Designing a minibinder for a bacterial cellulose synthase

The binder covers a patch of beta strands and neighboring loops on a cellulose synthase from Alphaproteobacteria, and reaches to the edge of a helix. The strands present both hydrophobic and acidic side chains, and the loops add several aromatic rings. The target sequence may represent just one domain of the protein.

Target sequence: MEGLAAALSQVAGDEQALRILAGAGSAIAREHAIPASNSLAELKAAMNEGLQSLDWGQVDIYEAEKALEFVVVGYPYFDGVEAQTAFAAILEALLEGWLTQQAARPGLAMRLAERGSGSYPPLVFRYERSGL

Starting binder, 89 residues: LKAKIHLFTLEELKDIFEFFLEHTIEVAKRRGVSVEEVKEVYKKVFEEIKEYIKENFPDGKFSRKELGRFLKGLNKEIEKLIPLSDVFN

Predicted starting complex, target first:
Amino acid sequence: MEGLAAALSQVAGDEQALRILAGAGSAIAREHAIPASNSLAELKAAMNEGLQSLDWGQVDIYEAEKALEFVVVGYPYFDGVEAQTAFAAILEALLEGWLTQQAARPGLAMRLAERGSGSYPPLVFRYERSGL
Amino acid sequence: LKAKIHLFTLEELKDIFEFFLEHTIEVAKRRGVSVEEVKEVYKKVFEEIKEYIKENFPDGKFSRKELGRFLKGLNKEIEKLIPLSDVFN
């Protein structure tokens, strides 16, 4: 992960490197599709099966007022801010790809919204209406 | 290159539990669920895991797979108080 992220940044620049990594996340979502879900409980179970098969940790879902929050813990640890940022970009696009497969409302997007504190923090991805 | 192995400490677990508790309390308030019952479940589960760690991990450190098991146990108890919605928004 670190070597790939560093190499992409040196050749393509940081912004383009992040777009390539997001493309990888989207591709993984297509290759490791999760079943259609009719409830948040089913969605959480399906996403967790997908994450477990990848060994990428686990997710919990929180219902905010106008958004869903997806909190991921136990993801692979990478030394350095660049490597963790690259992984977070891949994970963001993976989660968004899975949500898109669920026939979710149009105009919603996934973004990393929050990191917990500490050396190995929870990552909070917020799924909400984009364009605001 | 490969991901580094990270072992969690009880202090890190406590920070993670507090993070989840803060988010759970906000949901509880919106749903009209007792914040005190949520806090009691968190406390009870954390103390049970702390005793489990003392008995099973002599150096007080555990893997991210064990973290997953601990959080799955916590989530099962919380879902009894605050089930997820039946419908996608």
């Amino acid at each position: 992960m670190e070597g790939l992220a560093a190499a992409l940044s040196q050749v393509a620049g940081d912004e383009q490197a992040l777009r390539i990594l997001a493309g990888a996340g989207s591709a993984i979502a297509r290759e490791h599709a999760i079943p259609a879900s009719n409830s948040l409980a089913e969605l959480k179970a399906a996403m967790n099966e997908g994450l477990q098969s990848l060994d990428w940790g686990q997710v919990d879902i929180y219902e905010a007022e106008k958004a869903l929050e997806f909190v991921v813990v136990g993801y692979p640890y990478f030394d350095g801010v660049e490597a963790q940022t690259a992984f977070a970009a891949i994970l963001e696009a993976l989660l968004e790809g899975w949500l898109t497969q669920q026939a979710a409302r149009p105009g919603l997007a996934m973004r990393l919204a929050e990191r917990g504190s500490g050396s190995y923090p929870p990552l909070v991805f917020r799924y909400e209406r984009s364009g605001l | 290159l490969k991901a580094k192995i990270h072992l969690f400490t009880l202090e890190e677990l406590k920070d993670i539990f507090e993070f989840f508790l803060e988010h759970t309390i906000e949901v509880a308030k919106r749903r009209g669920v007792s914040v005190e019952e949520v806090k009691e479940v968190y406390k009870k589960v954390f103390e049970e895991i702390k005793e489990y760690i003392k008995e099973n991990f002599p150096d007080g450190k555990f893997s991210r797979k064990e973290l997953g098991r601990f959080l799955k146990g916590l989530n099962k108890e919380i879902e009894k108080l605050i089930p997820l919605s039946d419908v996608f928004n």

All structures and binding effects here are computed, not measured, and may be mistaken.

At the start, the binder's first helix lies across target Y62, V71, V73, P122 and V124. Its N-terminal loop runs beside target Y77 and Y120, its third helix meets target D55 and G74, and its C-terminal tail reaches target L40. Each variant is made from the best design so far and compared with it. Mutations always refer to the binder.

The R64K+L84Q+S85R mutations compromise predicted affinity for the target. In the third helix, lysine keeps the salt bridge to target D55 and the backbone hydrogen bonds that arginine made, though it loses touch with target P76. The tail changes more. Binder L84 lay against target L40, A41 and K44, while S85 hydrogen-bonded to target L40 and E63, and neither replacement holds a steady contact. The loosened tail is the likelier cause, and the starting design stays.

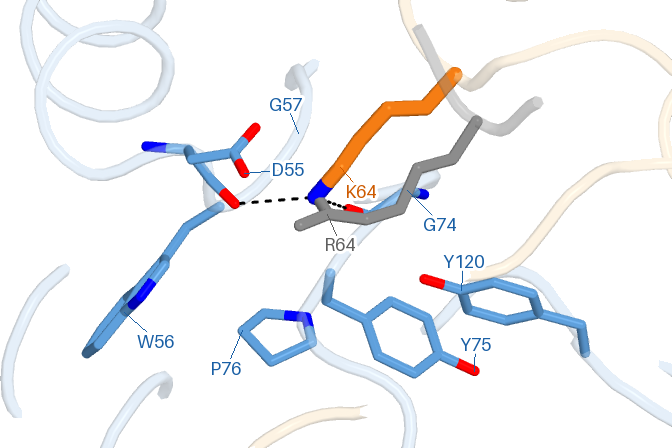
R64K near target D55, G74 and P76, with the old side chain in gray, the new one in orange and target residues in blue. These views use one predicted model apiece and draw its polar contacts as dashes; only those that persist from model to model count as bonds in the text.

Given R30I+R31N+L84I, the model would expect binding that is greatly diminished. Both arginines, in the first helix, had made polar contacts with target E63, and neither replacement carries a positive charge. The tail also acquires a differently branched side chain where it met target L40. No reliable bound structure emerges, so we cannot see which change does the harm.

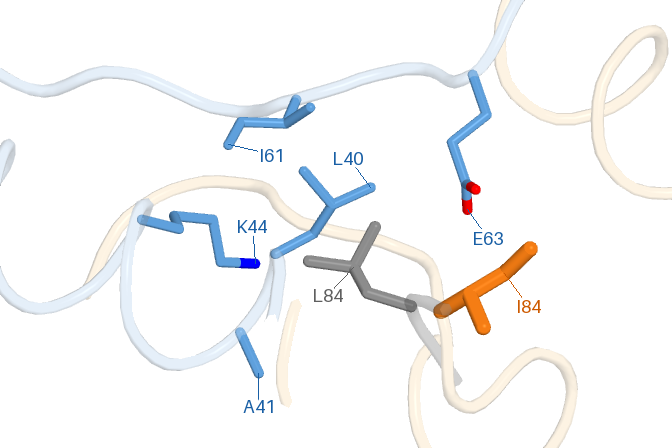
L84I near target L40, A41 and K44, with the variant laid onto the earlier design's pose.

Under A3D+R31H, predicted binding to the target is far worse. Binder A3 had rested against target P76 and F78, a nonpolar setting that would offer aspartate little in exchange for shedding water. Histidine is also a poor substitute for arginine in the salt bridge to target E63. Both explanations are inferences, since the variant cannot be placed on the target with confidence.

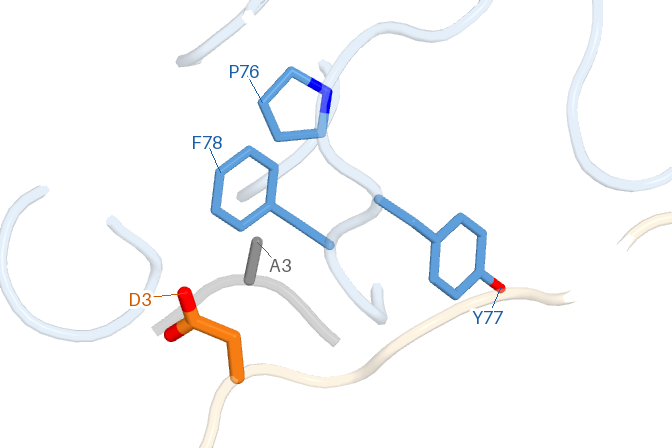
A3D beside target P76, Y77 and F78, with the variant laid onto the earlier design's pose.

There is reason to expect that L1A+R64Q+E79N makes binding to the target weaker. Binder position 1 hardly meets the target in either form. Glutamine at 64 lies against target G57 and G74 but lacks arginine's hydrogen bonds and its bridge to D55. Asparagine at 79 gives up the bridge to target K44, and binder L71 loses contact with target V73. These losses may add up, and the starting design remains the best so far.

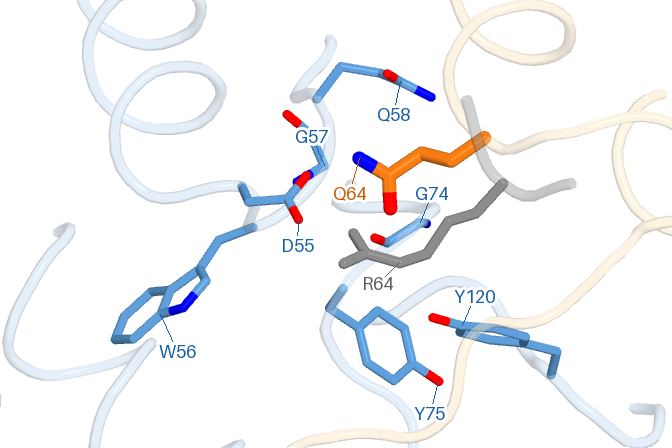
R64Q near target D55, G57 and G74.

The H23R+E26R mutations boost predicted affinity for the target. Histidine at 23, in the first helix, simply leaned on target Y62. Arginine keeps that contact, adds target V124 and forms salt bridges with target E69 and E114, despite approaching the like charge of target R126. Its long hydrocarbon stem and charged tip suit a hydrophobic surface rimmed with acids. Position 26 has no steady partner before or after, although reversing its charge may help near these acids. Both mutations are carried forward.

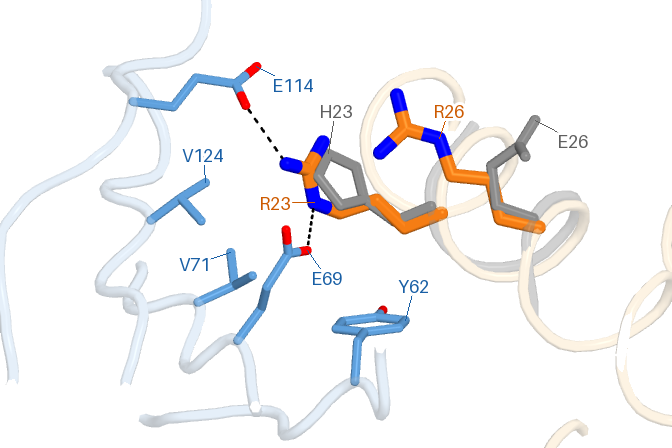
H23R and E26R, with target Y62, E69, E114 and V124.

Given F19I+R23I, the model would expect binding that is sharply diminished. Binder F19, a helical turn from R23, covered target V71, G116, P122 and V124, whereas isoleucine reaches only P122. At 23, isoleucine retains target Y62 but loses V124 and the salt bridges. Short side chains that branch close to the backbone seem unable to span this part of the sheet, and the variant is set aside.

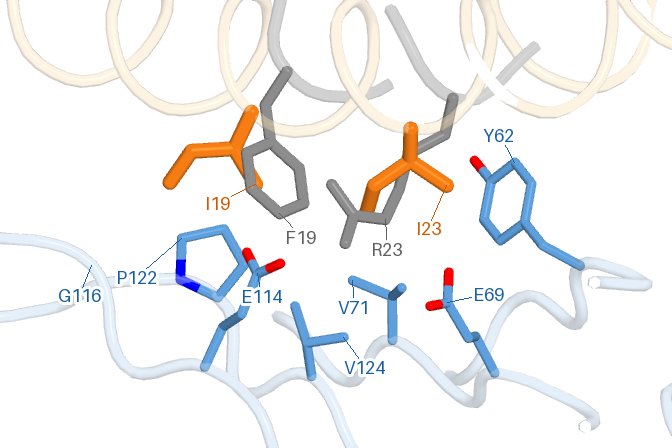
R23I and F19I, with target Y62, E69, E114, P122 and V124.

Under H6Y+P83K+V87I, predicted binding to the target is better. In the N-terminal loop, histidine touched target Y120, while the larger tyrosine ring contacts Y77, S119 and Y120. In the tail, valine only grazed target L40, while isoleucine settles against S37, S39, L40 and L43. Position 83 has no steady contact either way, and binder L84 slips off target A41 and K44. Fuller packing at either end of the binder could explain the gain, and all three mutations are kept.

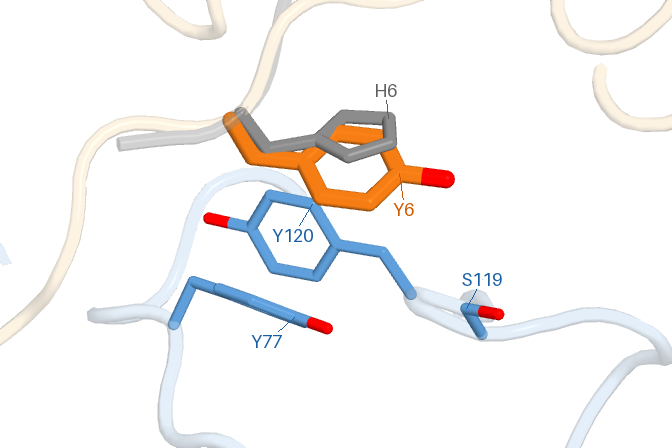
H6Y among target Y77, S119 and Y120.

There is reason to expect that K4Y+Y42N makes binding to the target weaker. Tyrosine at 4 preserves the backbone hydrogen bond with target Y77 but cannot replace lysine's salt bridge to target D79. Binder Y42, in the second helix, scarcely touched the target, so its replacement may act through the binder's own fold. In the tail, I87 also loses target L40. The variant is not kept.

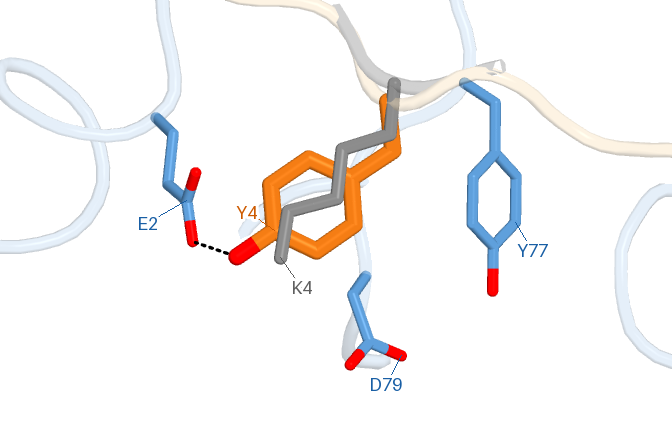
K4Y beside target Y77 and D79.

The K2F+K72M mutations largely spare predicted affinity for the target. Binder position 2 only brushes target F78, whether it holds lysine or phenylalanine. In the third helix, methionine at 72 makes less contact with target Q58 than lysine did. An added hydrophobic group probably earns little unless it is buried, and the best design so far is unchanged.

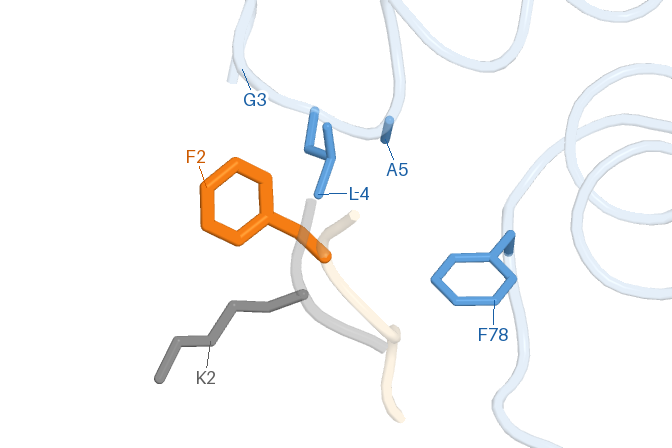
K2F near target L4 and F78.

Given A3I+F19W+R30Q, the model would expect binding that is much diminished. Isoleucine at 3 keeps alanine's contacts with target P76 and F78. Tryptophan at 19 still covers target P122 and V124 and even hydrogen-bonds to E114, but binder R23 loses its contact with V124. Glutamine at 30 gives up arginine's hold on target E63 and A64. The bulky ring may crowd its neighbor, though the contacts do not fully explain so large a drop.

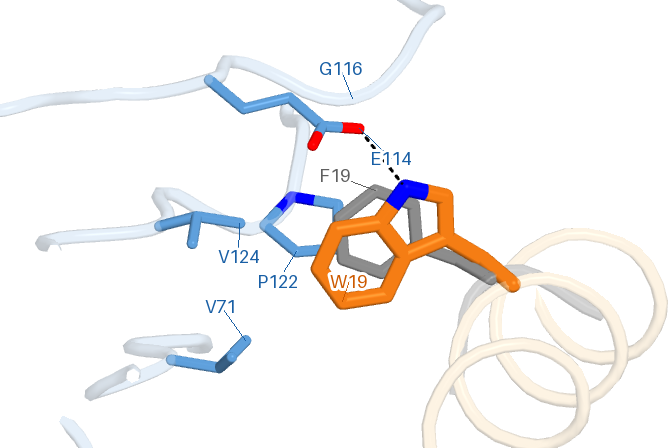
F19W over target V71, E114, P122 and V124.

Under R30Y+R64F+N75K, predicted binding to the target is essentially unaffected. Tyrosine at 30 loses the hydrogen bond to the backbone of target E63. Phenylalanine at 64 trades arginine's polar contacts for packing against target G57, Q58, V73 and G74. Meanwhile, lysine at 75 turns a hydrogen bond with target D60 into a salt bridge, and binder R26 pairs with target E69. Gains and losses may cancel, which suggests that neither replaced arginine is indispensable. The variant is not adopted.

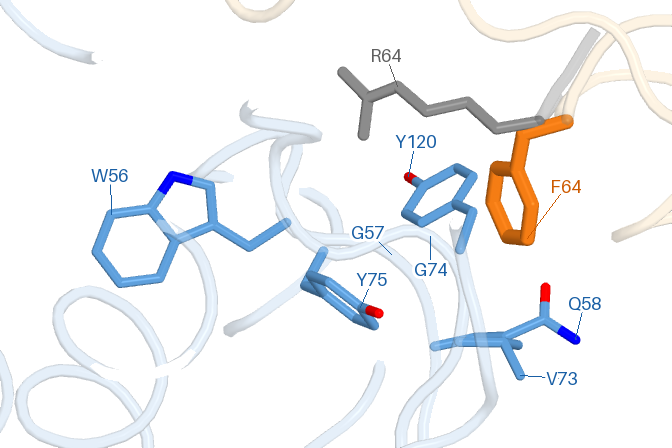
R64F against target G57, Q58, V73 and G74.

There is reason to expect that F20I+R23M+L71I makes binding to the target neither stronger nor weaker. Binder F20 covered target D60, Y62, V71 and V73, and isoleucine gives up nearly all of this. Methionine at 23 forms no salt bridges but stretches across target Y62, E69, V71 and V124. Position 71 keeps its contact with target V73. The tolerance is surprising, and hints that reach matters at 23 as well as charge. The best design so far stands.

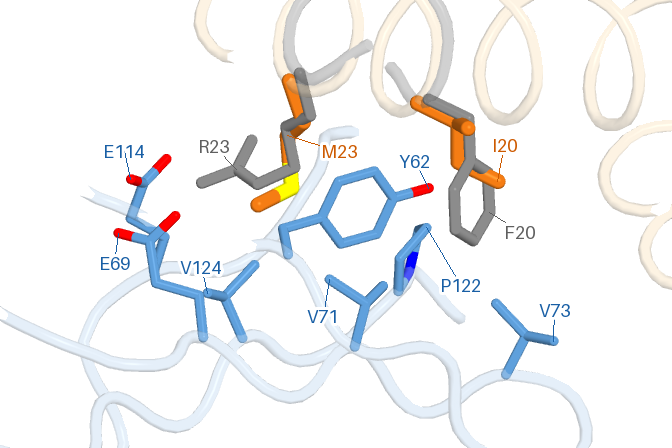
R23M and F20I, with target Y62, E69, V71, V73 and V124.

The K2S+F19L mutations boost predicted affinity for the target. Position 2 remains at the fringe of target F78. Leucine at 19 gives up target E114 and G116 but keeps P122 and V124, the latter of which isoleucine missed. Further along the helix, binder R26 takes over from R30 at the backbone of target E63 and at A64, and forms a salt bridge with E69. Leucine may let the helix seat more comfortably, though its effect is not separated from that of K2S. Both are carried forward.

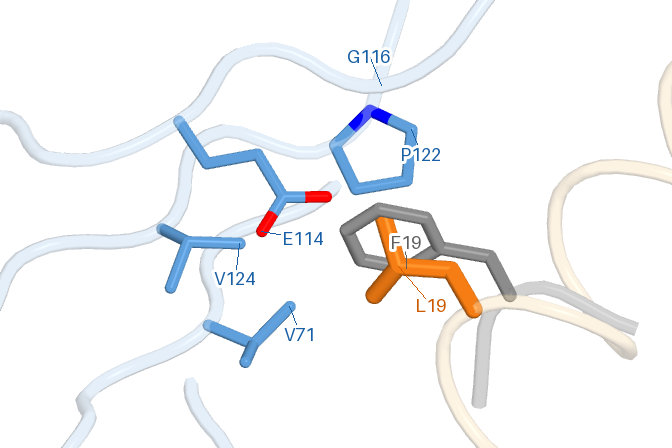
F19L near target E114, G116, P122 and V124.

Given R26E+L67I, the model would expect binding that is diminished. Glutamate at 26 loses arginine's contacts with target E63, A64 and E69, and brings a negative charge toward an acidic edge. Binder R30 returns to the backbone of E63 but gives up its salt bridge there. Isoleucine at 67, in the third helix, gains contact with target V73, so the charge reversal is the more plausible cause. Arginine stays at 26.

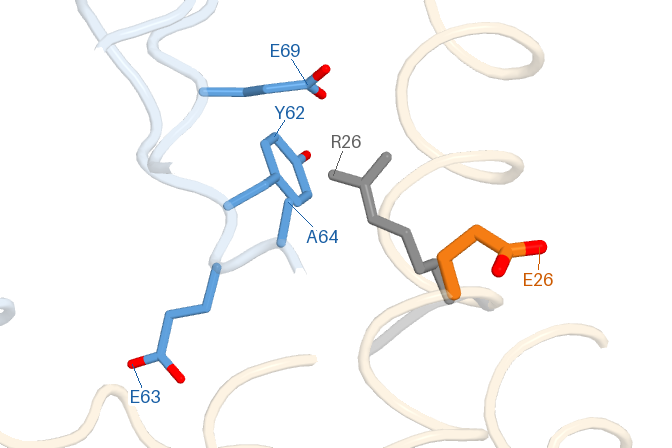
R26E near target E63, A64 and E69.

Under R23D+R64V, predicted binding to the target is far worse. Binder R23 had paired with target E69 and E114, which would be expected to repel aspartate. Valine at 64 can supply neither arginine's bridge to target D55 nor phenylalanine's broad face. The prediction settles on no trustworthy arrangement of the two proteins, so these remain chemical inferences.

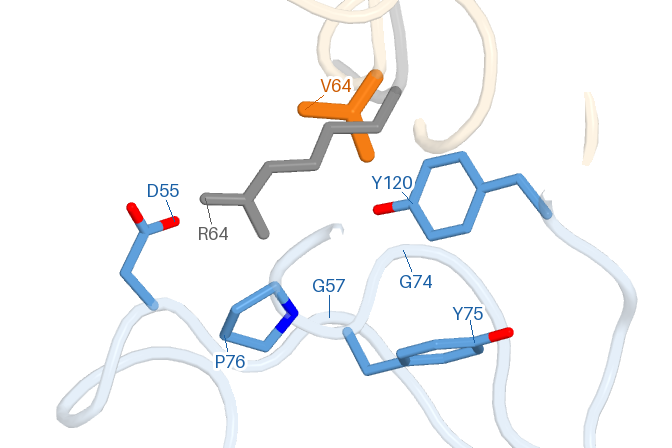
R64V near target D55, G74 and Y120, with the variant laid onto the earlier design's pose.

There is reason to expect that V27Y+S85V makes binding to the target weaker. Tyrosine at 27, in the first helix, gains a contact with target E63, which valine only skimmed. In the tail, valine at 85 loses serine's backbone hydrogen bond with target L40, as arginine did earlier. Even a backbone bond can depend on the side chain, perhaps because a small residue lets the loop approach closely. The variant is dropped.

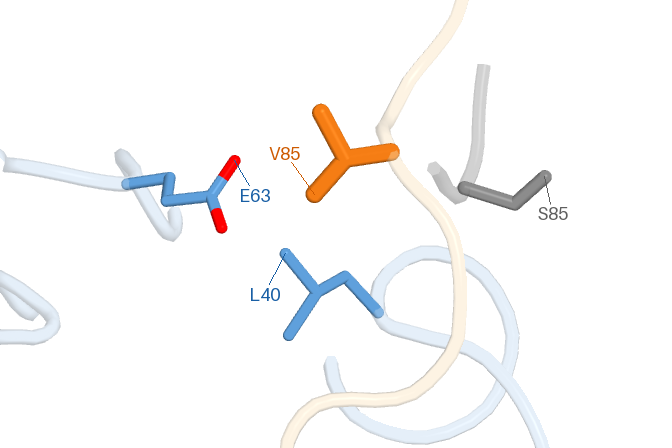
S85V near target L40 and E63, with the old binder laid onto the new pose.

The F8A+I16K+T24V mutations severely compromise predicted affinity for the target. Binder F8 had rested on target Y120 and I16 on target P122, while T24 was only marginally in touch with Y62. Removing an aromatic ring and putting a charge at a hydrophobic contact could each be costly. With no dependable model of this complex, we cannot divide the blame.

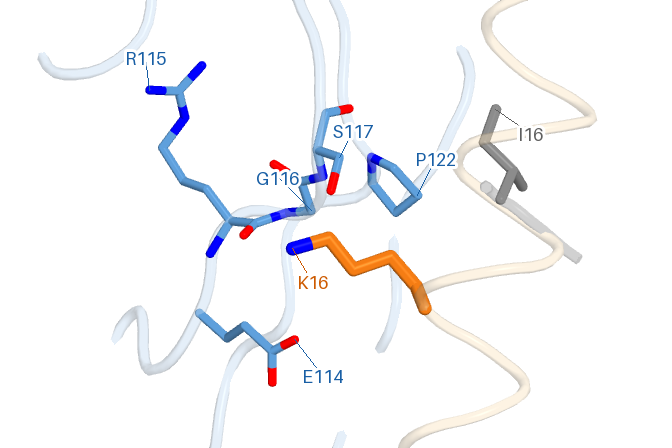
I16K near target G116, S117 and P122, with the variant laid onto the earlier design's pose.

The best design overall carries K2S+H6Y+F19L+H23R+E26R+P83K+V87I. It is predicted to bind far better than the starting design, and its interface is modelled with confidence.

Final binder: LSAKIYLFTLEELKDIFELFLERTIRVAKRRGVSVEEVKEVYKKVFEEIKEYIKENFPDGKFSRKELGRFLKGLNKEIEKLIKLSDIFN

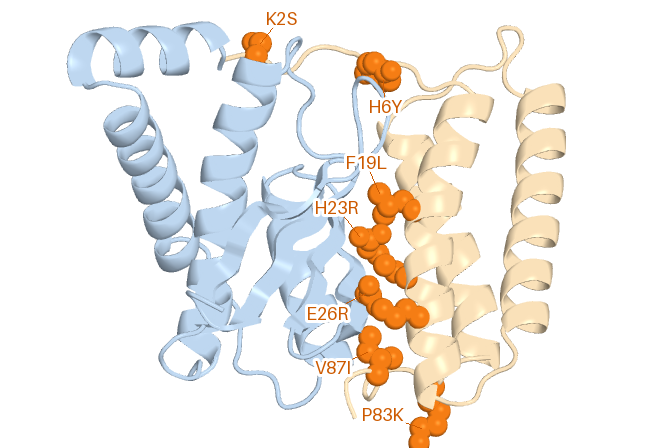
The whole final complex, with the target in pale blue, the binder in pale orange and side chains that differ from the start as orange spheres.

For this target, the predictions favor a helix that lays hydrophobic side chains across the sheet and extends positive charges to its acidic rim. Binder I16 and L19 cover target P122, with L19 also reaching V124, and F20 covers Y62, V71 and V73, although a smaller residue there is tolerated in one combination. Position 23 favors a long side chain, with arginine reaching target E69 and E114 and methionine a possible alternative. Arginine at 26 suits target E63 and E69.

Around that core, the predictions favor aromatic rings at binder 6 and 8 against target Y120, lysine at 4 beside target D79, and serine at 85 with isoleucine at 87 against target L40. Binder 64 appears to want either arginine for target D55 or a broad ring over G74. The changes to avoid, each seen only alongside other mutations, are acids at binder 23 and 26, charges at the hydrophobic contacts made by 3 and 16, isoleucine or tryptophan at 19, and substitutions that pull the tail away from target L40.